Student: Which surface of the target, an AAA domain-containing protein from Helicobacter pylori, does this 86-residue minibinder cover?

Target: MDNKPLAWIDVKESKEKRNADGSYYRESEITAIKECLDLFMKDEPDFTFGVITFFSEQKRLLEQALKGYANLEIGTVDSFQGKEFDVVFLSSVRTRHTEGFGFLKISSCLCVALSRQKRALIVAGDREKFDTPESKDKVSGLFEFLQSCKKEGKIL

Starting binder: DLFEKIFELMRVLKEKGPSKEEMIKFLEKLKGASVEVINKYIKILRERPKPTANIILSLFDELFDKLDDKEIENAIKSIIEEIKKN

Backbone model:
């Protein structure tokens, strides 16, 4: 990757789903993250990578899709406390198609999730969900990160 | 404070997930949640032969959209107490 440490991968079309336990997931974000991660690993094979999500089913699906990748940790926010990685991805999961933000509203956990990177932070998500007055109020960290991507970073 | 409670919950669930009985007792005592939410999760628990702690996490994900921080803290305390009781 280049000299732009902030990015938002806009994953527009698909609705998030719920598994039988009620946990949210969104497969299109996994595809987007994998594509970006593959490019990073080609260019910077010695970097360490983290993939964070707030949702246990998304974690499980990410683990399946990214099995066997070197220098990669995948987890929920609690497992990343006190750790840092060269490049961090966050899979946000929630979309414009459902109300609410769930676990993303926990501002202290969101602060941890948005600060694990040494070099680059990339969020995969539905831009329209997080570019609203509601998101500014309820999940301000993601709203402000998105504004920073627009101003100083990159929207992909 | 809420941050510490949430991390405590996650740690407890990883070390010792609640039994079905513990989860049902917690739901029956849960203040602030709508009857619809409570009945939904009781039904999920009763239909699953071996429910996982992920059901509790999914409940709290839903509760974060409906309850205030103090109510969430009290609910976390309640499920942790239920687990420790048994």
């Amino acid at each position: 990757m280049d000299n732009k440490p902030l990015a938002w991968i806009d994953v527009k079309e698909s609705k998030e789903k719920r598994n039988a336990d009620g946990s949210y997931y969104r497969e299109s974000e996994i595809t987007a993250i994998k594509e970006c991660l593959d490019l990073f690993m080609k260019d910077e094979p010695d970097f360490t990578f983290g993939v964070i999500t707030f949702f246990s089913e998304q974690k499980r699906l990410l683990e399946q899709a990214l099995k066997g990748y070197a220098n990669l940790e995948i987890g929920t926010v609690d497992s990343f406390q006190g750790k840092e990685f060269d490049v961090v991805f966050l899979s946000s999961v929630r979309t414009r198609h459902t109300e609410g933000f769930g676990f993303l509203k926990i501002s202290s956990c969101l602060c941890v999730a948005l600060s694990r990177q040494k070099r680059a932070l990339i969020v995969a998500g539905d831009r329209e969900k997080f570019d609203t007055p509601e998101s500014k109020d309820k999940v301000s960290g993601l709203f402000e990160f998105l504004q920073s991507c627009k101003k100083e970073g990159k929207i992909l | 404070d809420l941050f510490e409670k949430i991390f405590e919950l996650m740690r407890v669930l990883k070390e010792k997930g609640p039994s079905k009985e513990e989860m049902i007792k917690f739901l029956e005592k849960l203040k602030g949640a709508s009857v619809e939410v409570i009945n939904k999760y009781i039904k999920i628990l009763r239909e699953r032969p071996k429910p996982t702690a992920n059901i509790i996490l999914s409940l709290f994900d839903e509760l974060f959209d409906k309850l205030d921080d103090k109510e969430i803290e009290n609910a976390i305390k309640s499920i942790i107490e239920e687990i420790k009781k048994n």

Tutor: Binder helix 4 lies along two target loops, around D21 and G102, while helix 1 meets a patch that includes the target's D78, Q81 and C109. Every structure and binding outcome here is computed rather than measured. We compare each mutant with the template, meaning the best design so far.

Student: Binder F64, in helix 4, rests on the target's G102, F103 and I106, and its backbone hydrogen-bonds to K105. Is F64M predicted to sacrifice binding strength?

Tutor: No, predicted strength improves, and this becomes the template. Methionine keeps all those contacts, and binder L2 now reaches target I106. A flexible nonpolar chain may fit here more easily than a rigid ring.

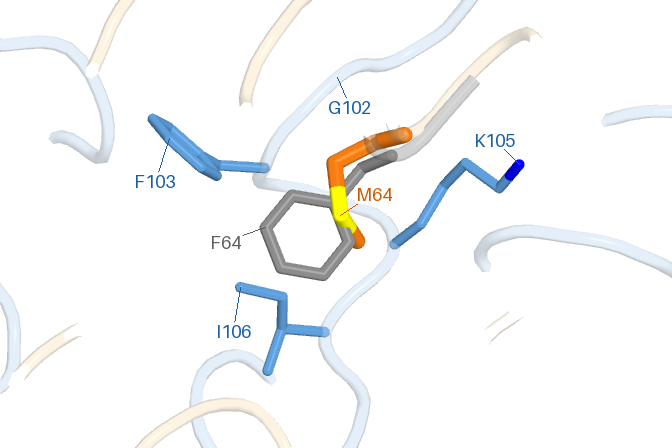
F64M beside target G102, F103, K105 and I106, with the old side chain gray, the new one orange and target residues blue. Each close-up shows one of several predicted models, with close polar atoms joined by dashes; the text follows the consensus of the predictions, so the two can differ.

Student: Nearby, binder E62 forms a salt bridge with target R18. After E62D and M64D together, should the binder attach better?

Tutor: No, it is predicted to attach far less well, with no reliable bound arrangement. A charge against the target's nonpolar F103 and I106 is plausibly costly, although this mutant cannot separate the two replacements.

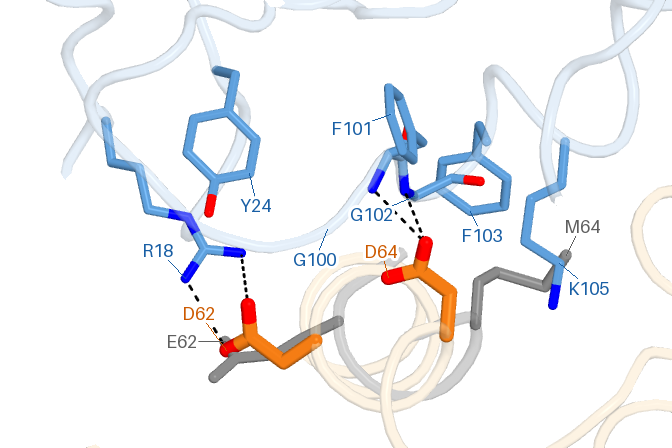
M64D and E62D with target R18, Y24 and G100 through F103, plus K105.

Student: Binder D61 touches target F55, G102 and F103 and hydrogen-bonds to the F103 backbone. Would D61E with E62L outcompete the template?

Tutor: No, it would be expected to lose badly, and the model cannot place it with confidence. Leucine cannot pair with target R18, and the longer glutamate may overshoot the backbone bond. Either could be responsible.

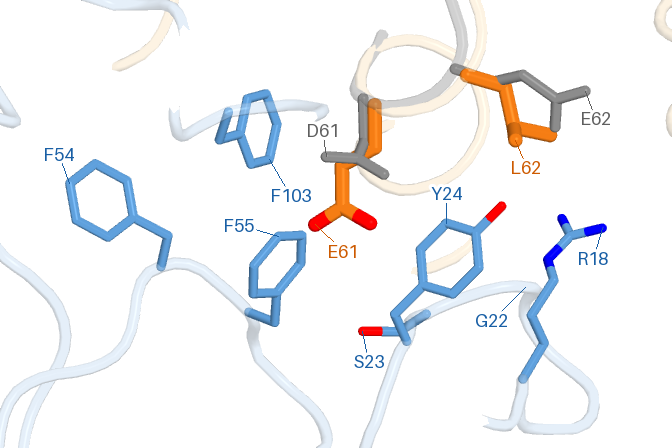
D61E and E62L among target R18, G22, S23, Y24, F54, F55 and F103.

Student: Binder R48, in a loop, touches target A20 and pairs with D21. S58, in helix 4, lies against target G22 and hydrogen-bonds to the D21 and S23 backbone. Is R48M with S58G predicted to strengthen or weaken binding?

Tutor: To weaken it greatly, leaving no dependable complex. The pair removes both a charge and a hydroxyl that hold this target loop, and glycine may also loosen the helix.

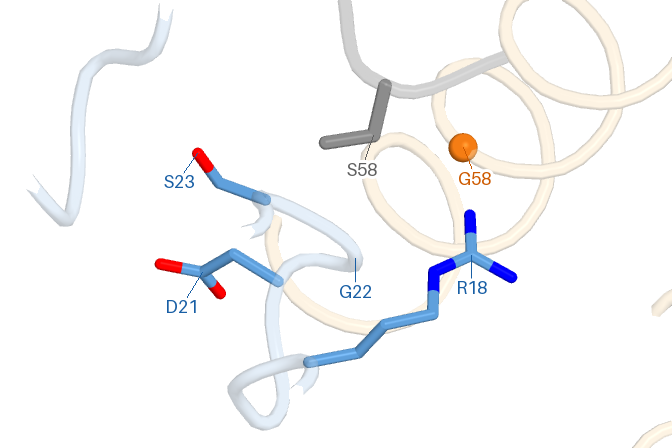
S58G near target R18, D21, G22 and S23.

Student: Binder M23, in helix 2, has no lasting contact with the target, while M64 sits on the target's F103 patch. Do M23I and M64F sacrifice predicted strength?

Tutor: Yes, a great deal, and no convincing binding mode emerges. Restoring phenylalanine presumably gives back the earlier gain, but the starting design did dock with it. So M23I may also disturb the binder's fold, which the contacts cannot show.

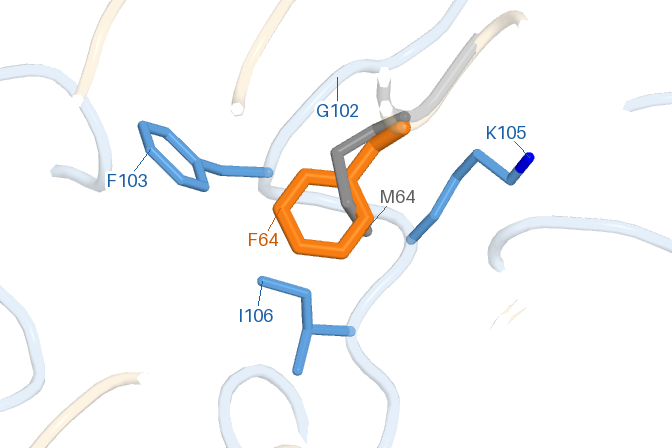
M64F beside target G102, F103, K105 and I106.

Student: Two binder loop residues make hydrogen bonds, D1 to target S108 and T52 to target D21. Does the modelled binder attach better after D1V and T52P?

Tutor: No, it attaches less well in the prediction. Neither new residue holds a steady contact, and binder L2 loses target I106, though F7 gains C109. Valine and proline lack side-chain hydrogen-bonding groups, which probably explains the decline.

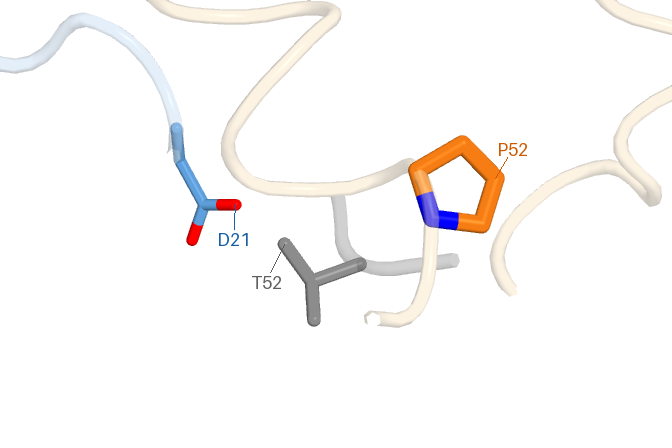
T52P next to target D21.

Student: Binder I55, in helix 4, leans on target D21, the salt-bridge partner of R48. Would R48W with I55L outcompete the template?

Tutor: No, it is predicted to lose by a wide margin, with its placement uncertain. Both mutants that remove R48 fare badly, suggesting that its charge matters, but each carries a second replacement.

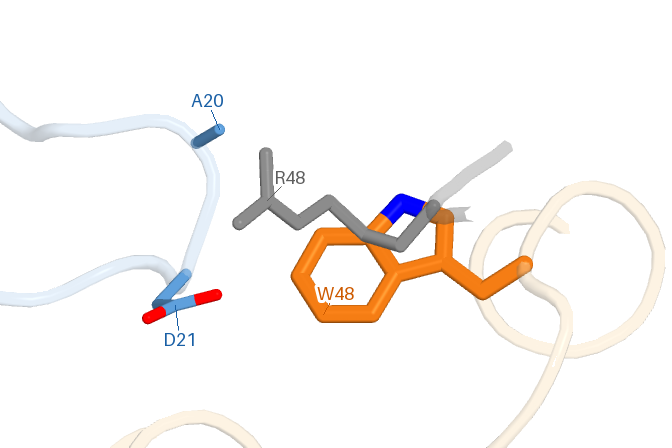
R48W by target A20 and D21.

Student: In the template, I6 of helix 1 touches target F103, and loop residue P49 has no steady partner. Are I6Y and P49E predicted to strengthen or weaken binding?

Tutor: To strengthen it, so both enter the template. Y6 spans target F103, I106 and C109, while binder F3 gains S108 and V112 and F7 gains Q81. The larger ring plausibly fills this nonpolar patch better. E49 stays off the target, but an indirect contribution remains possible.

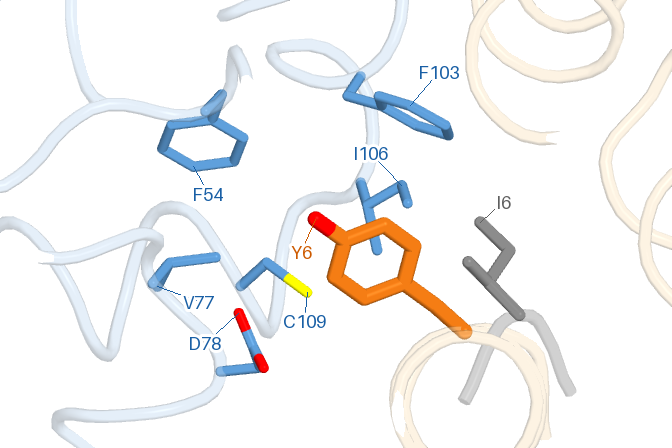
I6Y among target F54, V77, D78, F103, I106 and C109.

Student: Binder F7 lies against target D78, Q81 and C109. D61 now pairs with target R94, besides contacting G102 and F103. Are F7L and D61M expected to sacrifice strength?

Tutor: Yes, the predicted loss is large, with no trustworthy complex. Methionine can make neither the salt bridge nor the bond to the F103 backbone, and leucine offers less surface than phenylalanine. Their shares are unknown.

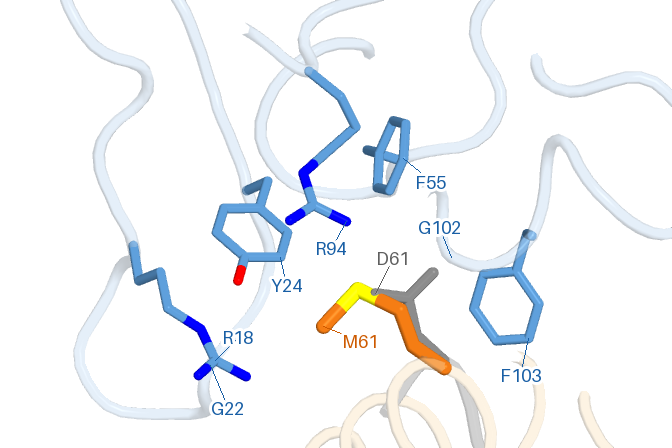
D61M with target R18, G22, Y24, F55, R94, G102 and F103.

Student: Take binder F7 alone, on that same patch. After F7T, should the binder attach better?

Tutor: No, predicted attachment is far poorer, and the binder finds no clear position. This isolates position 7: a small polar side chain probably cannot cover the surface that the ring does.

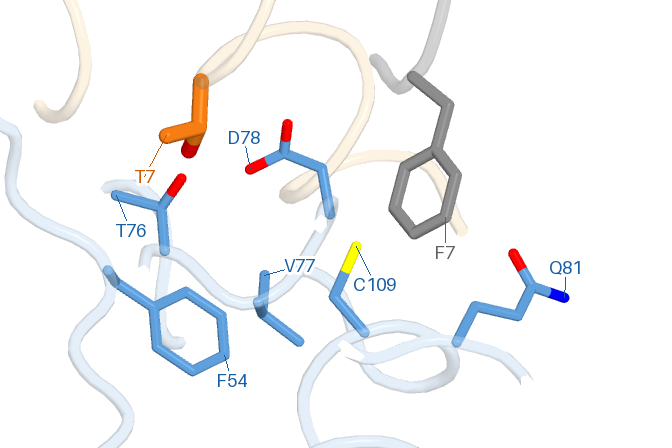
F7T overlaid on the earlier design's pose, with target F54, T76, V77, D78, Q81 and C109.

Student: Binder L2, near the start of helix 1, contacts target I106. Would L2F outcompete the template?

Tutor: No, it would be expected to lose heavily. The ring only grazes I106. Binder F7 also loses target Q81, S58 its bond to the G22 backbone, and D65 its salt bridge with K105. Such scattered losses suggest that the bulkier residue shifts the whole binder.

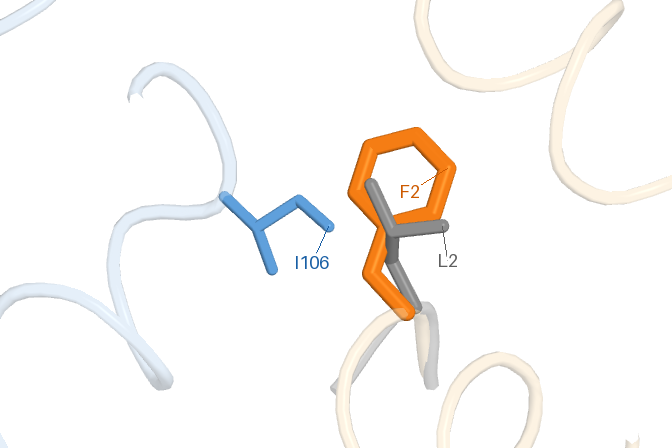
L2F beside target I106.

Student: Binder G17 sits in a loop without a regular target contact, and E62 still pairs with target R18. Is G17E with E62D predicted to strengthen or weaken binding?

Tutor: To strengthen it, and both carry forward. D62 keeps the salt bridge, while E17 has no stable contact. Binder N54 gains target D21 as T52 loses its bond there. These contacts don't explain the gain, but aspartate is evidently acceptable at 62, which points to M64D in the earlier pairing.

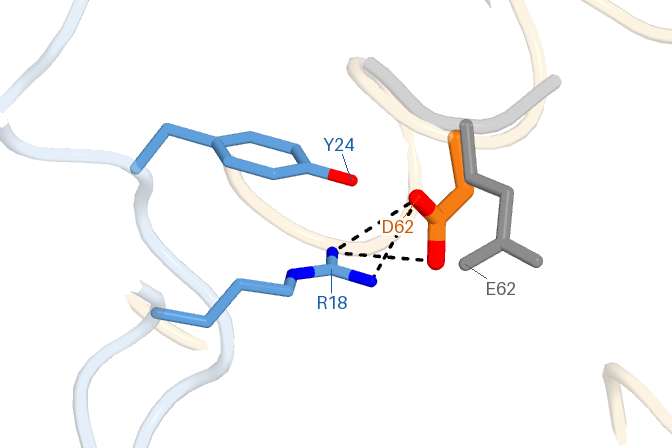
E62D with target R18 and Y24.

Student: In helix 1, binder F3 covers target Q81, S108, C109 and V112, and M10 touches D78. Do F3K and M10T sacrifice predicted strength?

Tutor: No, it improves, giving a new template. K3 keeps only S108 and C109, but T10 adds a hydrogen bond to D78. Binder F7 gains target V77, and T52 regains D21 as N54 lets go. A hydroxyl plausibly suits the acidic D78 better than methionine does, though neither replacement is tested alone.

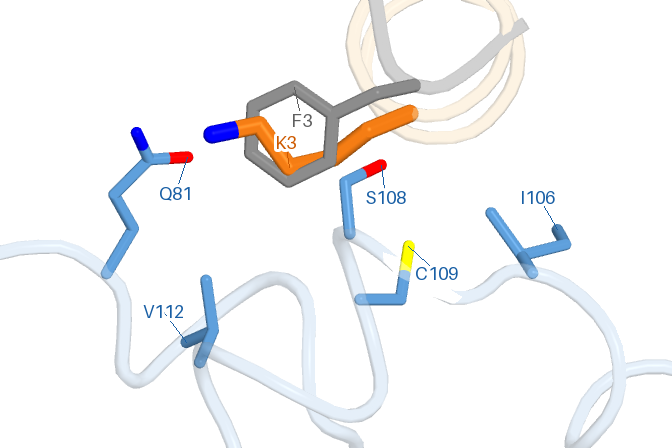
F3K near target Q81, I106, S108, C109 and V112.

Student: Binder F7 now touches target V77, D78, Q81 and C109. Should the binder attach better after F7P?

Tutor: No, it is predicted to attach much less well, with no settled pose. As with threonine, the ring's broad surface is gone, and proline probably distorts helix 1 too.

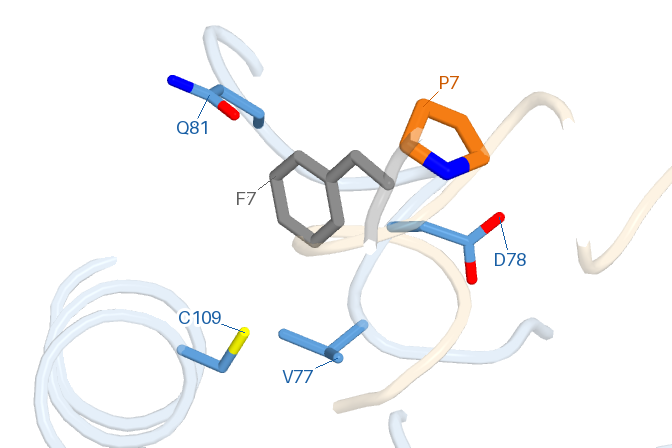
F7P overlaid on the earlier design's pose, with target V77, D78, Q81 and C109.

Student: Binder D65, in helix 4, touches target G100, hydrogen-bonds to the F101 and G102 backbone and pairs with K105. L2 still rests on target I106. Would L2Y with D65W outcompete the template?

Tutor: No, it would be expected to fall far behind, and its docking is unresolved. Tryptophan cannot reproduce the carboxylate's bonds, and a ring at position 2 has already fared poorly, so both may contribute.

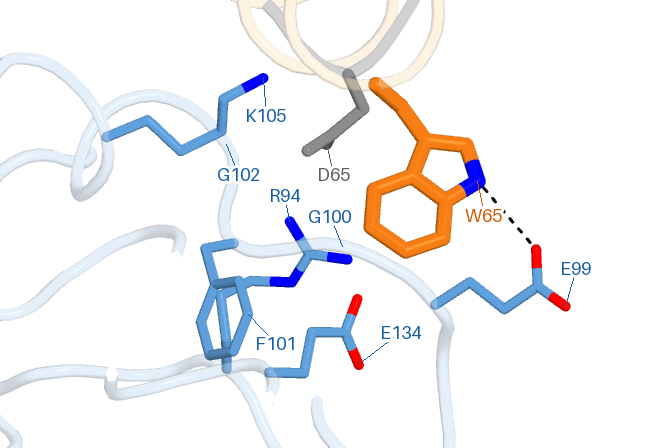
D65W among target R94, E99, G100, F101, G102, K105 and E134.

Student: Binder S58 now hydrogen-bonds to the backbone of target D21, G22 and S23. Is S58N predicted to strengthen or weaken binding?

Tutor: Neither; predicted binding stays about the same, and the template keeps serine. N58 retains the bond to D21 and lies against G22 and S23, while binder T52 loses its bond to D21. The added packing may offset the lost hydrogen bonds.

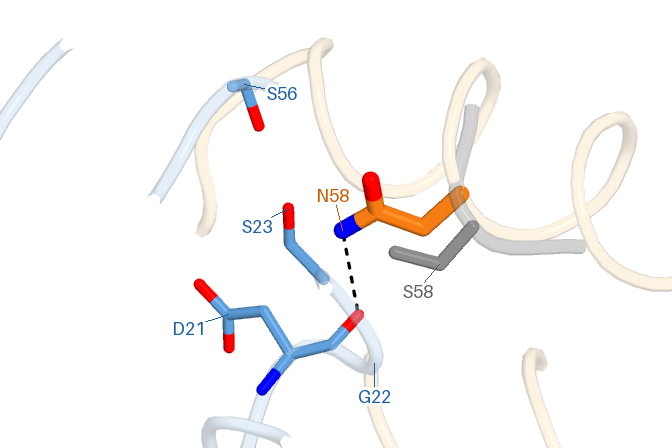
S58N with target D21, G22, S23 and S56.

Student: Which design is best overall?

Tutor: The one carrying F3K, I6Y, M10T, G17E, P49E, E62D and F64M. It is predicted to bind far better than the start, with a confidently modelled interface.

Final binder: DLKEKYFELTRVLKEKEPSKEEMIKFLEKLKGASVEVINKYIKILREREKPTANIILSLFDDLMDKLDDKEIENAIKSIIEEIKKN

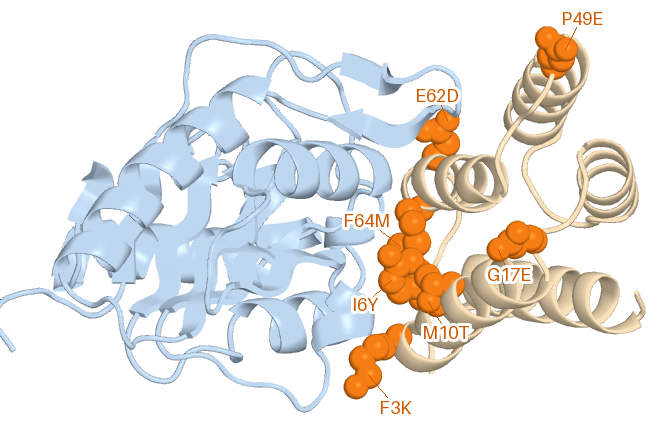
The final complex, with the target pale blue, the binder pale orange and side chains that differ from the start as orange spheres.

Student: What does this target want from a binder?

Tutor: The predictions favor nonpolar packing around the target's F103, I106 and C109, with polar contacts alongside. On the binder, that means leucine at 2, phenylalanine at 7 and flexible methionine at 64. Tyrosine at 6, lysine at 3 and threonine at 10, facing target D78, also appear in improved designs, though each arrives in a pair.

Along helix 4, they favor acidic residues: D61 for the target's F103 backbone, D62 for R18, and D65 for K105 and the F101 and G102 backbone. The target's D21 loop suits arginine at binder position 48, threonine at 52, and serine or asparagine at 58. Most of this polar evidence comes from paired replacements.

The clearest things to avoid are a ring at 2 and threonine or proline at 7. Less certainly, the predictions disfavor a charge at 64 and trading those polar contacts for nonpolar side chains.